Q: How does a small protein grip a site that mixes positive charges, exposed backbone and greasy side chains? The target is a putative nitroreductase TM1586 domain-containing protein.

Target sequence: MDILTAMKERHSVRSYTDKKISSEIQCELRKTIDECNNEGNMNIQLCVDEPNAFSGKMAHYGNFKNVKNYIAIIGKKGDNLDERCGYYGEKIVLKAAQLGLNTCWVALTYSKSKVKCTVNRDEKLVCVIAIGYGETSGISRKTKTIEELSSVEGEMPEWFRKGMEAAQLAPTAVNQQKFNIILKGNEVKAKALMAFYSKVDLGIVKYHFEIGAGSNGWHWAE

Starting 64-residue minibinder: NYEEGERVIEELVEQFYLLTPEEYKAFLRELLKKYPDSKALRELIEALLAFFSGEIEAEDFTIV

Modelled complex:
């Protein structure tokens, strides 16, 4: 499955079967996690066969069922942490989809104190990603238009349109889609609007946009 | 203003871990009354209320 197909097929899945993640697939996930940790200076960790983080009232409030595996998104406190969490976490989500797994980003509805992970003194656990084999593949949801999500002077280039098509597919907190992508010449600016977890959303959106737009002929603004 | 909006969002996260589900929904409703002119906060709070009240299917909500 190519990555653009994975973006289209990926949905938030909250109910999971008892099917275990094979050691081979766990190895593939850990390789991707290691790459993300090195590139992003993160401490992302895969936890398998651990039901306690999703077995309490918090998970029930989030409509989670039978979550036994998750990815803990951890990194050093400081500037840009939330955006790095979204960017590298979504890399892992799309890899998981290519491996035939289902996922859900989880901001609030898990038992944070029961997450089985190592958090160093200068780090924090930002959020988790539930992962496994879903009872369903999930469903599509409403998205804002490219025109609502972008600002372009003049004619929209095809590479930017492809970037925006991918950005529309990014999961966002409460499906809020509180971001804007602005094109000026060959410089692209991504803005998070004031919203719940909007900086994490922006990281997710930027990864999607990069995949859709390709890597040549443009660059991110600061 | 943006700084006050960010502070309200931080409080939303903190109260989620302190309150029961019913208390949290009541807290959200009080915030709607307190910030009637903020479209951004109203949209966020109404989405949270809809989700936690079961008015929206879980598959329609990402990242909660």
């Amino acid at each position: 499955m190519d990555i653009l197909t994975a973006m289209k097929e990926r949905h938030s899945v909250r109910s999971y079967t008892d099917k275990k993640i094979s050691s081979e697939i766990q190895c593939e996930l850990r390789k991707t996690i290691d790459e993300c940790n090195n590139e992003g200076n993160m401490n992302i960790q895969l936890c398998v066969d651990e039901p306690n983080a999703f077995s309490g009232k918090m998970a029930h409030y989030g409509n989670f069922k039978n979550v036994k595996n998750y990815i803990a998104i951890i990194g050093k406190k400081g500037d840009n942490l939330d955006e790095r969490c979204g960017y590298y976490g979504e890399k892992i989500v799309l890899k998981a989809a290519q491996l035939g797994l289902n996922t859900c980003w989880v901001a609030l509805t898990y038992s944070k104190s029961k997450v089985k992970c190592t958090v160093n003194r200068d780090e924090k656990l930002v959020c988790v990603i539930a992962i496994g084999y879903g009872e369903t593949s999930g469903i599509s949801r409403k998205t804002k238009t490219i025109e609502e999500l972008s600002s372009v002077e003049g004619e929209m280039p095809e590479w930017f349109r492809k970037g925006m098509e991918a950005a529309q597919l990014a999961p966002t907190a409460v499906n809020q889609q509180k971001f804007n992508i602005i094109l000026k010449g060959n410089e692209v600016k991504a803005k998070a609007l004031m919203a719940f977890y909007s900086k994490v959303d922006l990281g997710i959106v930027k990864y999607h946009f990069e995949i859709g737009a390709g890597s040549n002929g443009w660059h991110w603004a600061e | 203003n943006y700084e006050e909006g960010e502070r309200v969002i931080e409080e939303l996260v903190e109260q989620f871990y302190l309150l029961t589900p019913e208390e949290y929904k009541a807290f959200l409703r009080e915030l709607l009354k307190k910030y009637p002119d903020s479209k951004a906060l109203r949209e966020l709070i109404e989405a949270l209320l809809a989700f936690f009240s079961g008015e929206i299917e879980a598959e329609d909500f990402t990242i909660v």

A: Comparing replacements, each made on the best design so far, or parent, shows which chemistry suits which patch. All structures and binding changes here are computed rather than measured.

Q: The first round puts tryptophan in place of binder Glu59, a loop residue resting against target Ile139. How does it rank against the parent?

A: Below it, by prediction. The tryptophan cannot be placed reliably, so contacts offer no explanation.

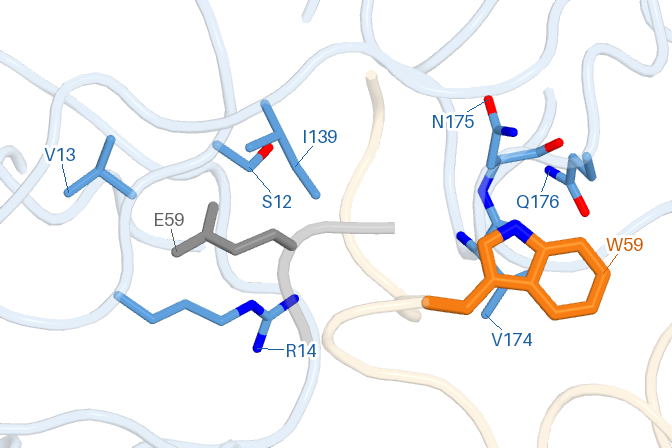
Tryptophan (orange) in place of Glu59 (gray), laid onto the parent's pose, with target residues including Arg14 and Ile139 in blue. Each close-up shows one of several predicted models, with close polar atoms joined by dashes; the discussion ignores those that don't recur across predictions.

Q: Binder Phe61, in the same loop, touches target Val174 and hydrogen-bonds through its backbone to Arg14. Is aspartate in place of Phe61 worse?

A: No, it is predicted to bind better, and becomes the parent. Asp61 forms salt bridges with target Arg10 and Arg141, hydrogen-bonds to Ser12 and touches His11. A small carboxylate probably suits this positively charged pocket.

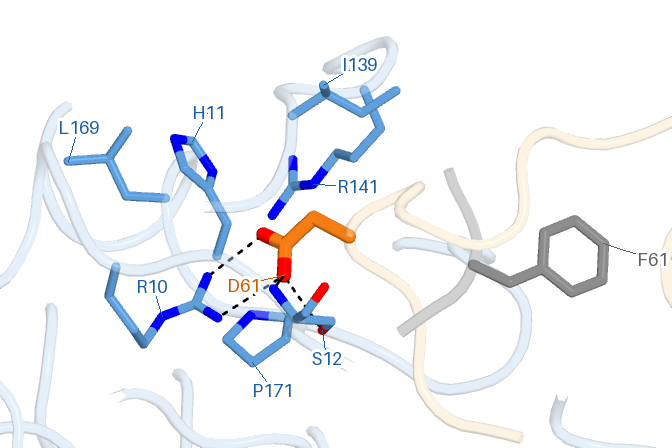
Aspartate in place of Phe61, the old binder laid onto the new pose, near target Arg10, Ser12 and Arg141.

Q: How would you rate leucine in place of Asp61, the partner of those arginines?

A: Most likely very harmful to predicted binding. Leu61 reverts to phenylalanine's contacts with target Val174 and Arg14. It resembles aspartate in size, which points to the lost charge and hydrogen bonds as the cause.

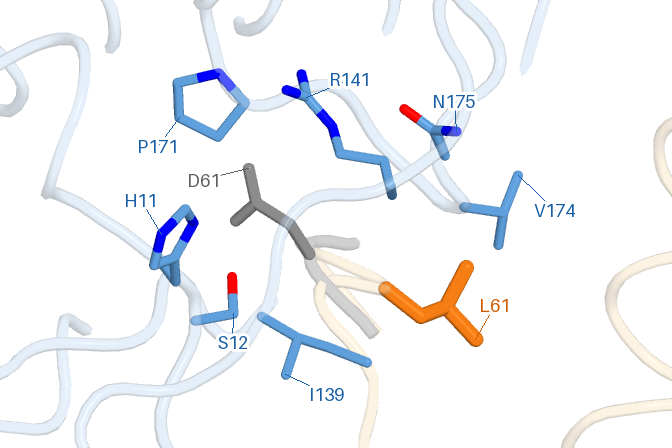
Leucine in place of Asp61, near target Ser12, Arg141 and Val174.

Q: Binder Val13, in the first helix, touches target Leu108 and Phe196, while the loop's Glu57 meets target Ile139. With tyrosine in place of both, do we lose affinity?

A: Yes, predicted affinity falls. Tyr57 still meets Ile139, but Tyr13 keeps only Leu108, and binder Tyr17 loses its hold on that leucine. A bulky ring at 13 may unsettle the helix, though neither replacement is tested alone.

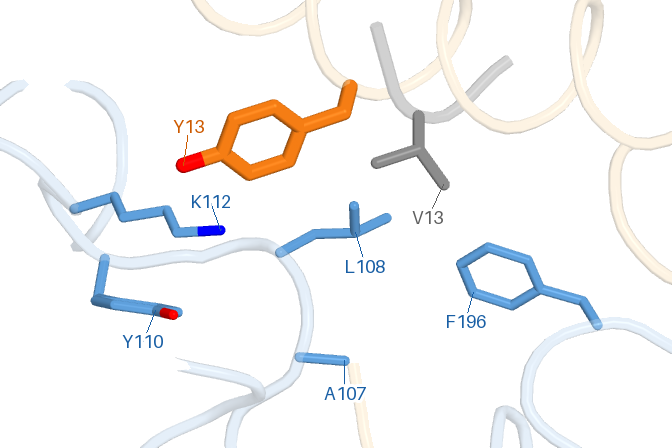
Tyrosine in place of Val13, near target Leu108 and Phe196.

Q: Next come tyrosine in place of Phe52, which touches target Tyr61 from the third helix, and glutamine in place of the salt-bridging Asp61. Stronger binder, weaker binder or no change?

A: Weaker, as modelled. Tyr52 adds target Thr109, but Gln61 only grazes target Ser12, Pro171 and Asn175. The missing salt bridges are the likelier cause, although the pairing leaves that open.

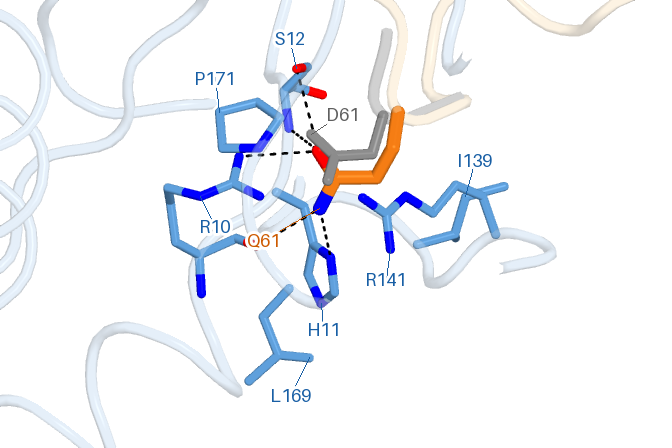
Glutamine in place of Asp61, near target Arg10, Ser12 and Arg141.

Q: In the binder's loop, Asp60 bonds through its backbone to target Arg14, and Ile63 lies against target Trp105, Val106 and Pro171 through Ala173. Does glutamate in place of Asp60, with tyrosine in place of Ile63, make a stronger binder?

A: Yes, stronger by prediction, and both carry forward. Glu60 keeps the backbone bond and reaches target Arg141. Tyr63 occupies the same pocket, adding target Ala107, Tyr197 and a hydrogen bond to Asp201. The longer reach of either could be responsible.

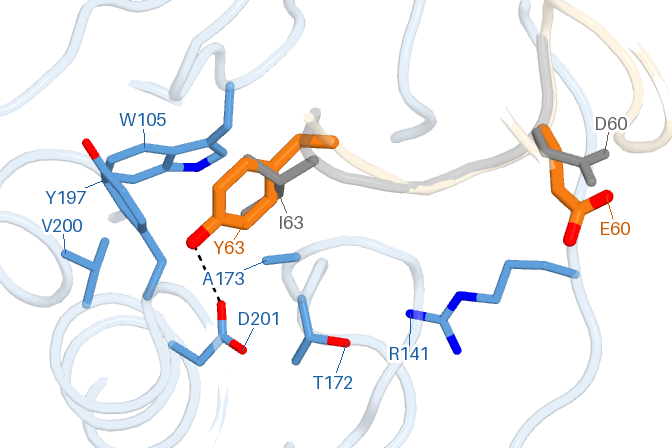
Tyrosine in place of Ile63 and glutamate in place of Asp60, near target Trp105, Arg141 and Asp201.

Q: Where does tyrosine in place of Asp61 rank, given that the aspartate still holds target Arg10, Ser12 and Arg141?

A: Below the parent in computed binding. Like phenylalanine and leucine, it settles against target Val174 and forms no salt bridge. A hydroxyl apparently cannot stand in for the carboxylate.

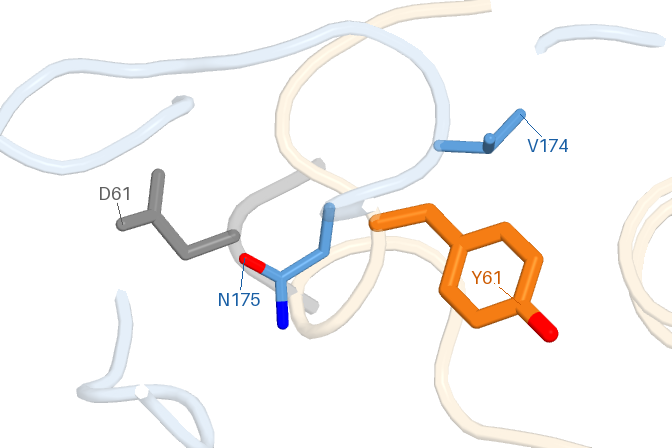
Tyrosine in place of Asp61, the old binder laid onto the new pose, near target Val174 and Asn175.

Q: Binder Leu44, in the third helix, leans on target Phe196. Is threonine in place of Leu44 worse?

A: No, it is expected to bind better, and becomes the parent. Thr44 touches target Ala195 and hydrogen-bonds to the Phe196 backbone. Binder Ala40 and Leu41 now reach target Met194, and binder Leu48 reaches Phe196, suggesting that a smaller, polar residue lets the helix sit closer.

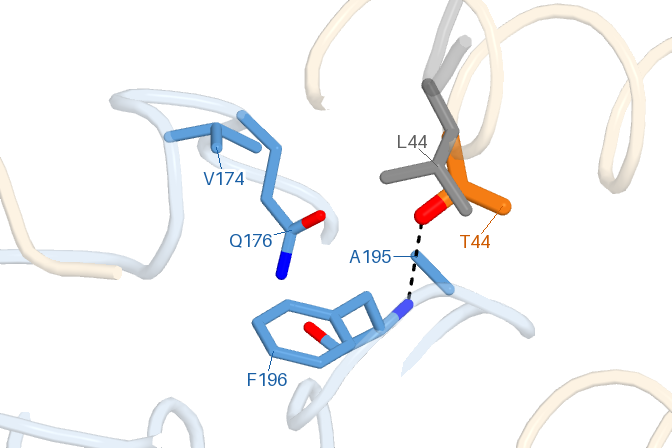
Threonine in place of Leu44, near target Ala195 and Phe196.

Q: How would you rate tryptophan in place of Thr44, which makes that bond to the target's backbone?

A: Most likely harmful, by prediction. Trp44 touches target Ala195 and Phe196, but the hydrogen bond goes and binder Ala40 leaves target Met194. Its bulk may prop the helix away.

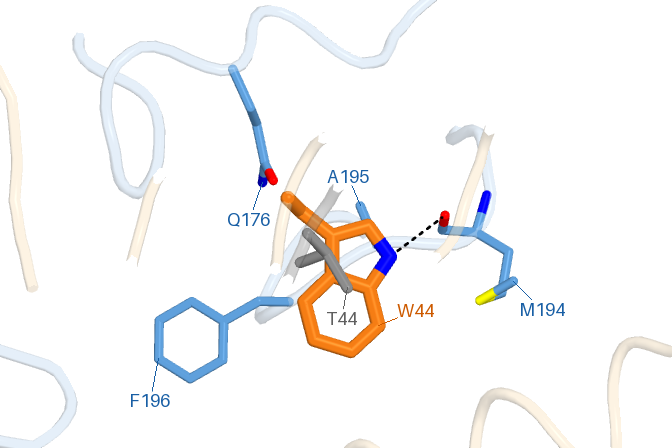
Tryptophan in place of Thr44, near target Met194, Ala195 and Phe196.

Q: With isoleucine in place of Val13, which sits against target Leu108 and Phe196, do we lose affinity?

A: No, modelled affinity is about the same, so the parent stays. Ile13 keeps both contacts and adds target Tyr197. There seems to be room for the extra carbon, but little reward.

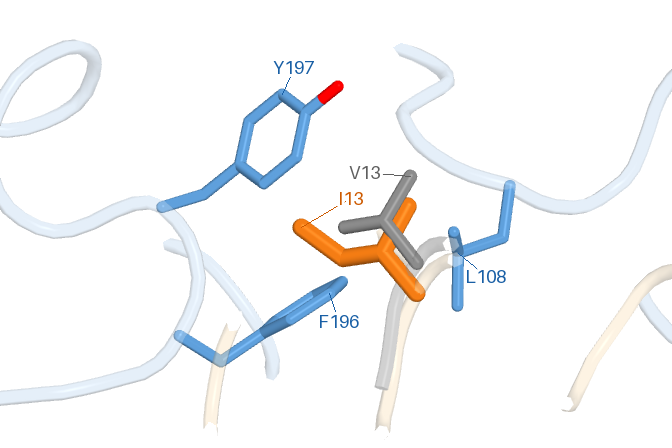
Isoleucine in place of Val13, near target Leu108, Phe196 and Tyr197.

Q: Take phenylalanine in place of Tyr24, which brushes target Leu108 from the second helix, with isoleucine in place of Tyr63, the partner of target Asp201. Stronger, weaker or no change?

A: No real change is predicted, and the parent stays. Phe24 makes no lasting target contact. Ile63 loses Asp201 but regains target Val106 and a backbone bond with Thr172. That may be an even trade, unless the two replacements offset each other.

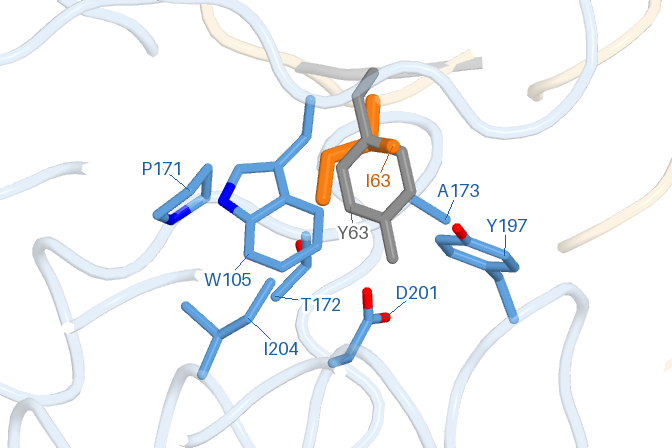
Isoleucine in place of Tyr63, near target Trp105, Thr172 and Asp201.

Q: Binder Tyr63 lies against target Trp105, and the terminal Val64 pairs its backbone with target Ala107 through Thr109. Is tryptophan in place of Tyr63, with leucine in place of Val64, stronger?

A: No, it is predicted to be weaker. Trp63 adds target Val106 and Val200, and Leu64 lies against target Leu108 and Phe196. However, binder Val13, Phe16 and Tyr17 lose contacts with target Leu108 or Thr109, so the enlarged tail may crowd the first helix.

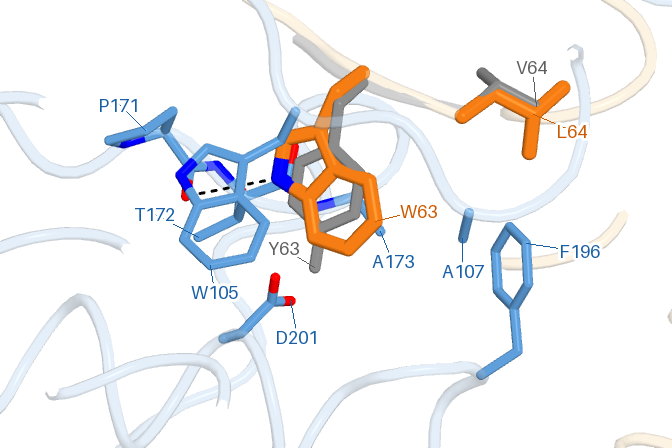
Tryptophan in place of Tyr63 and leucine in place of Val64, near target Trp105, Ala107 and Phe196.

Q: Binder Pro21, in the second helix, touches target Tyr61, and Phe51, in the third, covers target Gly62. Where does histidine in place of Pro21, with leucine in place of Phe51, rank?

A: Far below the parent, by prediction. His21 retains the contact, but Leu51 has no steady partner, and binder Thr44 and Leu48 lose target Phe196. The ring at 51 may brace the third helix, though its effect is not isolated.

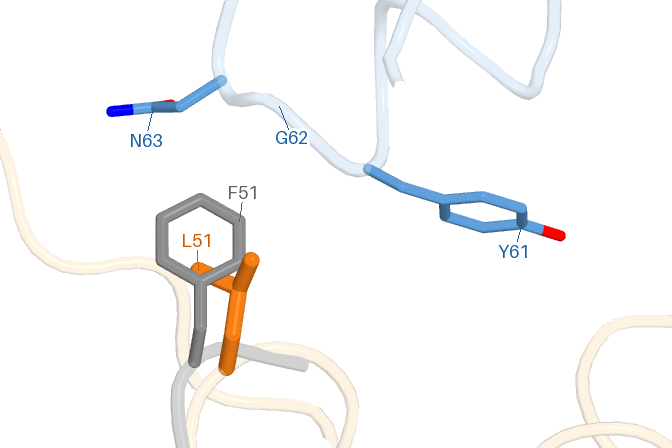
Leucine in place of Phe51, near target Tyr61, Gly62 and Asn63.

Q: Consider threonine in place of the arginine-bound Asp61, with histidine in place of Val64, which touches target Thr109. Is that worse?

A: Yes, far worse in modelled binding. Both new residues hydrogen-bond to target Arg14, and His64 touches target Gly62 and Thr109. The salt bridges vanish, a likely cause given the other variants at 61, although histidine may contribute.

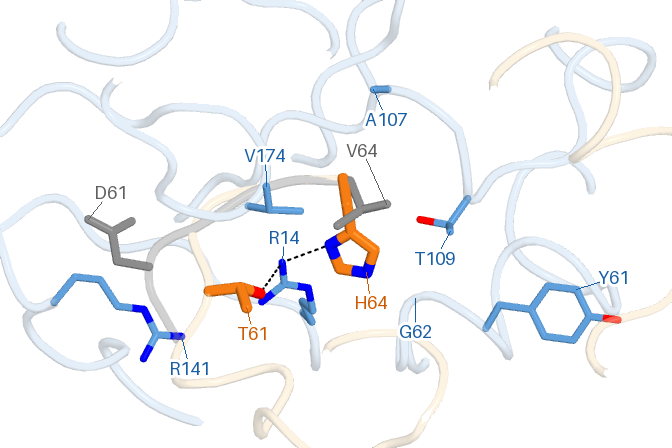
Histidine in place of Val64 and threonine in place of Asp61, near target Arg14, Thr109 and Arg141.

Q: How would you rate lysine in place of Val13, beside target Leu108 and Phe196, together with leucine in place of Pro21, beside target Tyr61?

A: Most likely beneficial, by prediction, and both are kept. Lys13 touches target Leu108 and Tyr197, perhaps using its flexible hydrocarbon stem. Leu21 holds target Tyr61, which binder Phe16 now touches again. Packing may improve, but neither replacement can take sole credit.

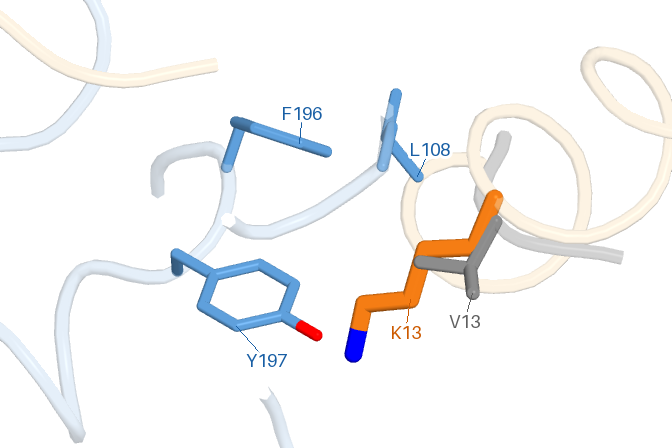
Lysine in place of Val13, near target Leu108, Phe196 and Tyr197.

Q: Which design ranks best overall?

A: The one carrying Lys13, Leu21, Thr44, Glu60, Asp61 and Tyr63. It is predicted to bind far better than the start, with a confidently modelled interface.

Its sequence: NYEEGERVIEELKEQFYLLTLEEYKAFLRELLKKYPDSKALRETIEALLAFFSGEIEAEEDTYV

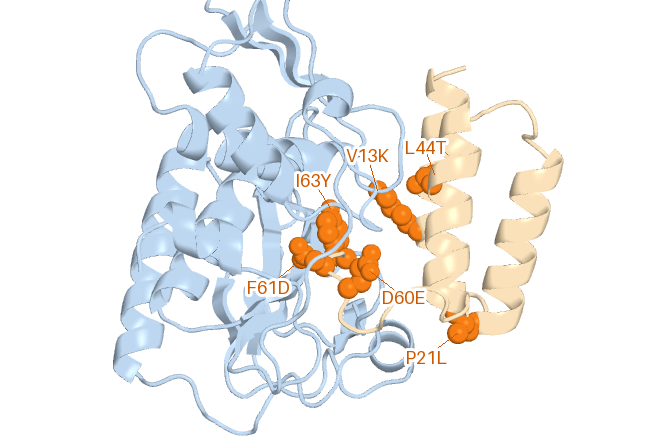
The final complex, with the target pale blue, the binder pale orange and side chains that differ from the start as orange spheres.

Q: What does this target want from a binder?

A: Most clearly, the predictions favor aspartate at binder position 61, facing target Arg10, Ser12 and Arg141. They also favor a small hydrogen-bonding residue, threonine, at 44. Tyrosine or isoleucine suits 63, in a tail that pairs with the target's backbone. Binder Phe16, Tyr17, Phe51 and Phe52 supply aromatic packing around target Tyr61, Gly62 and Leu108, while binder Lys13, Leu21 and Glu60 have support only from paired replacements.

The predictions argue against uncharged residues at 61 and tryptophan at 44 or 59. Less certainly, they disfavor tyrosine at 13, losing the ring at 51, and enlarging 63 and 64 together, where new contacts come at the expense of existing ones.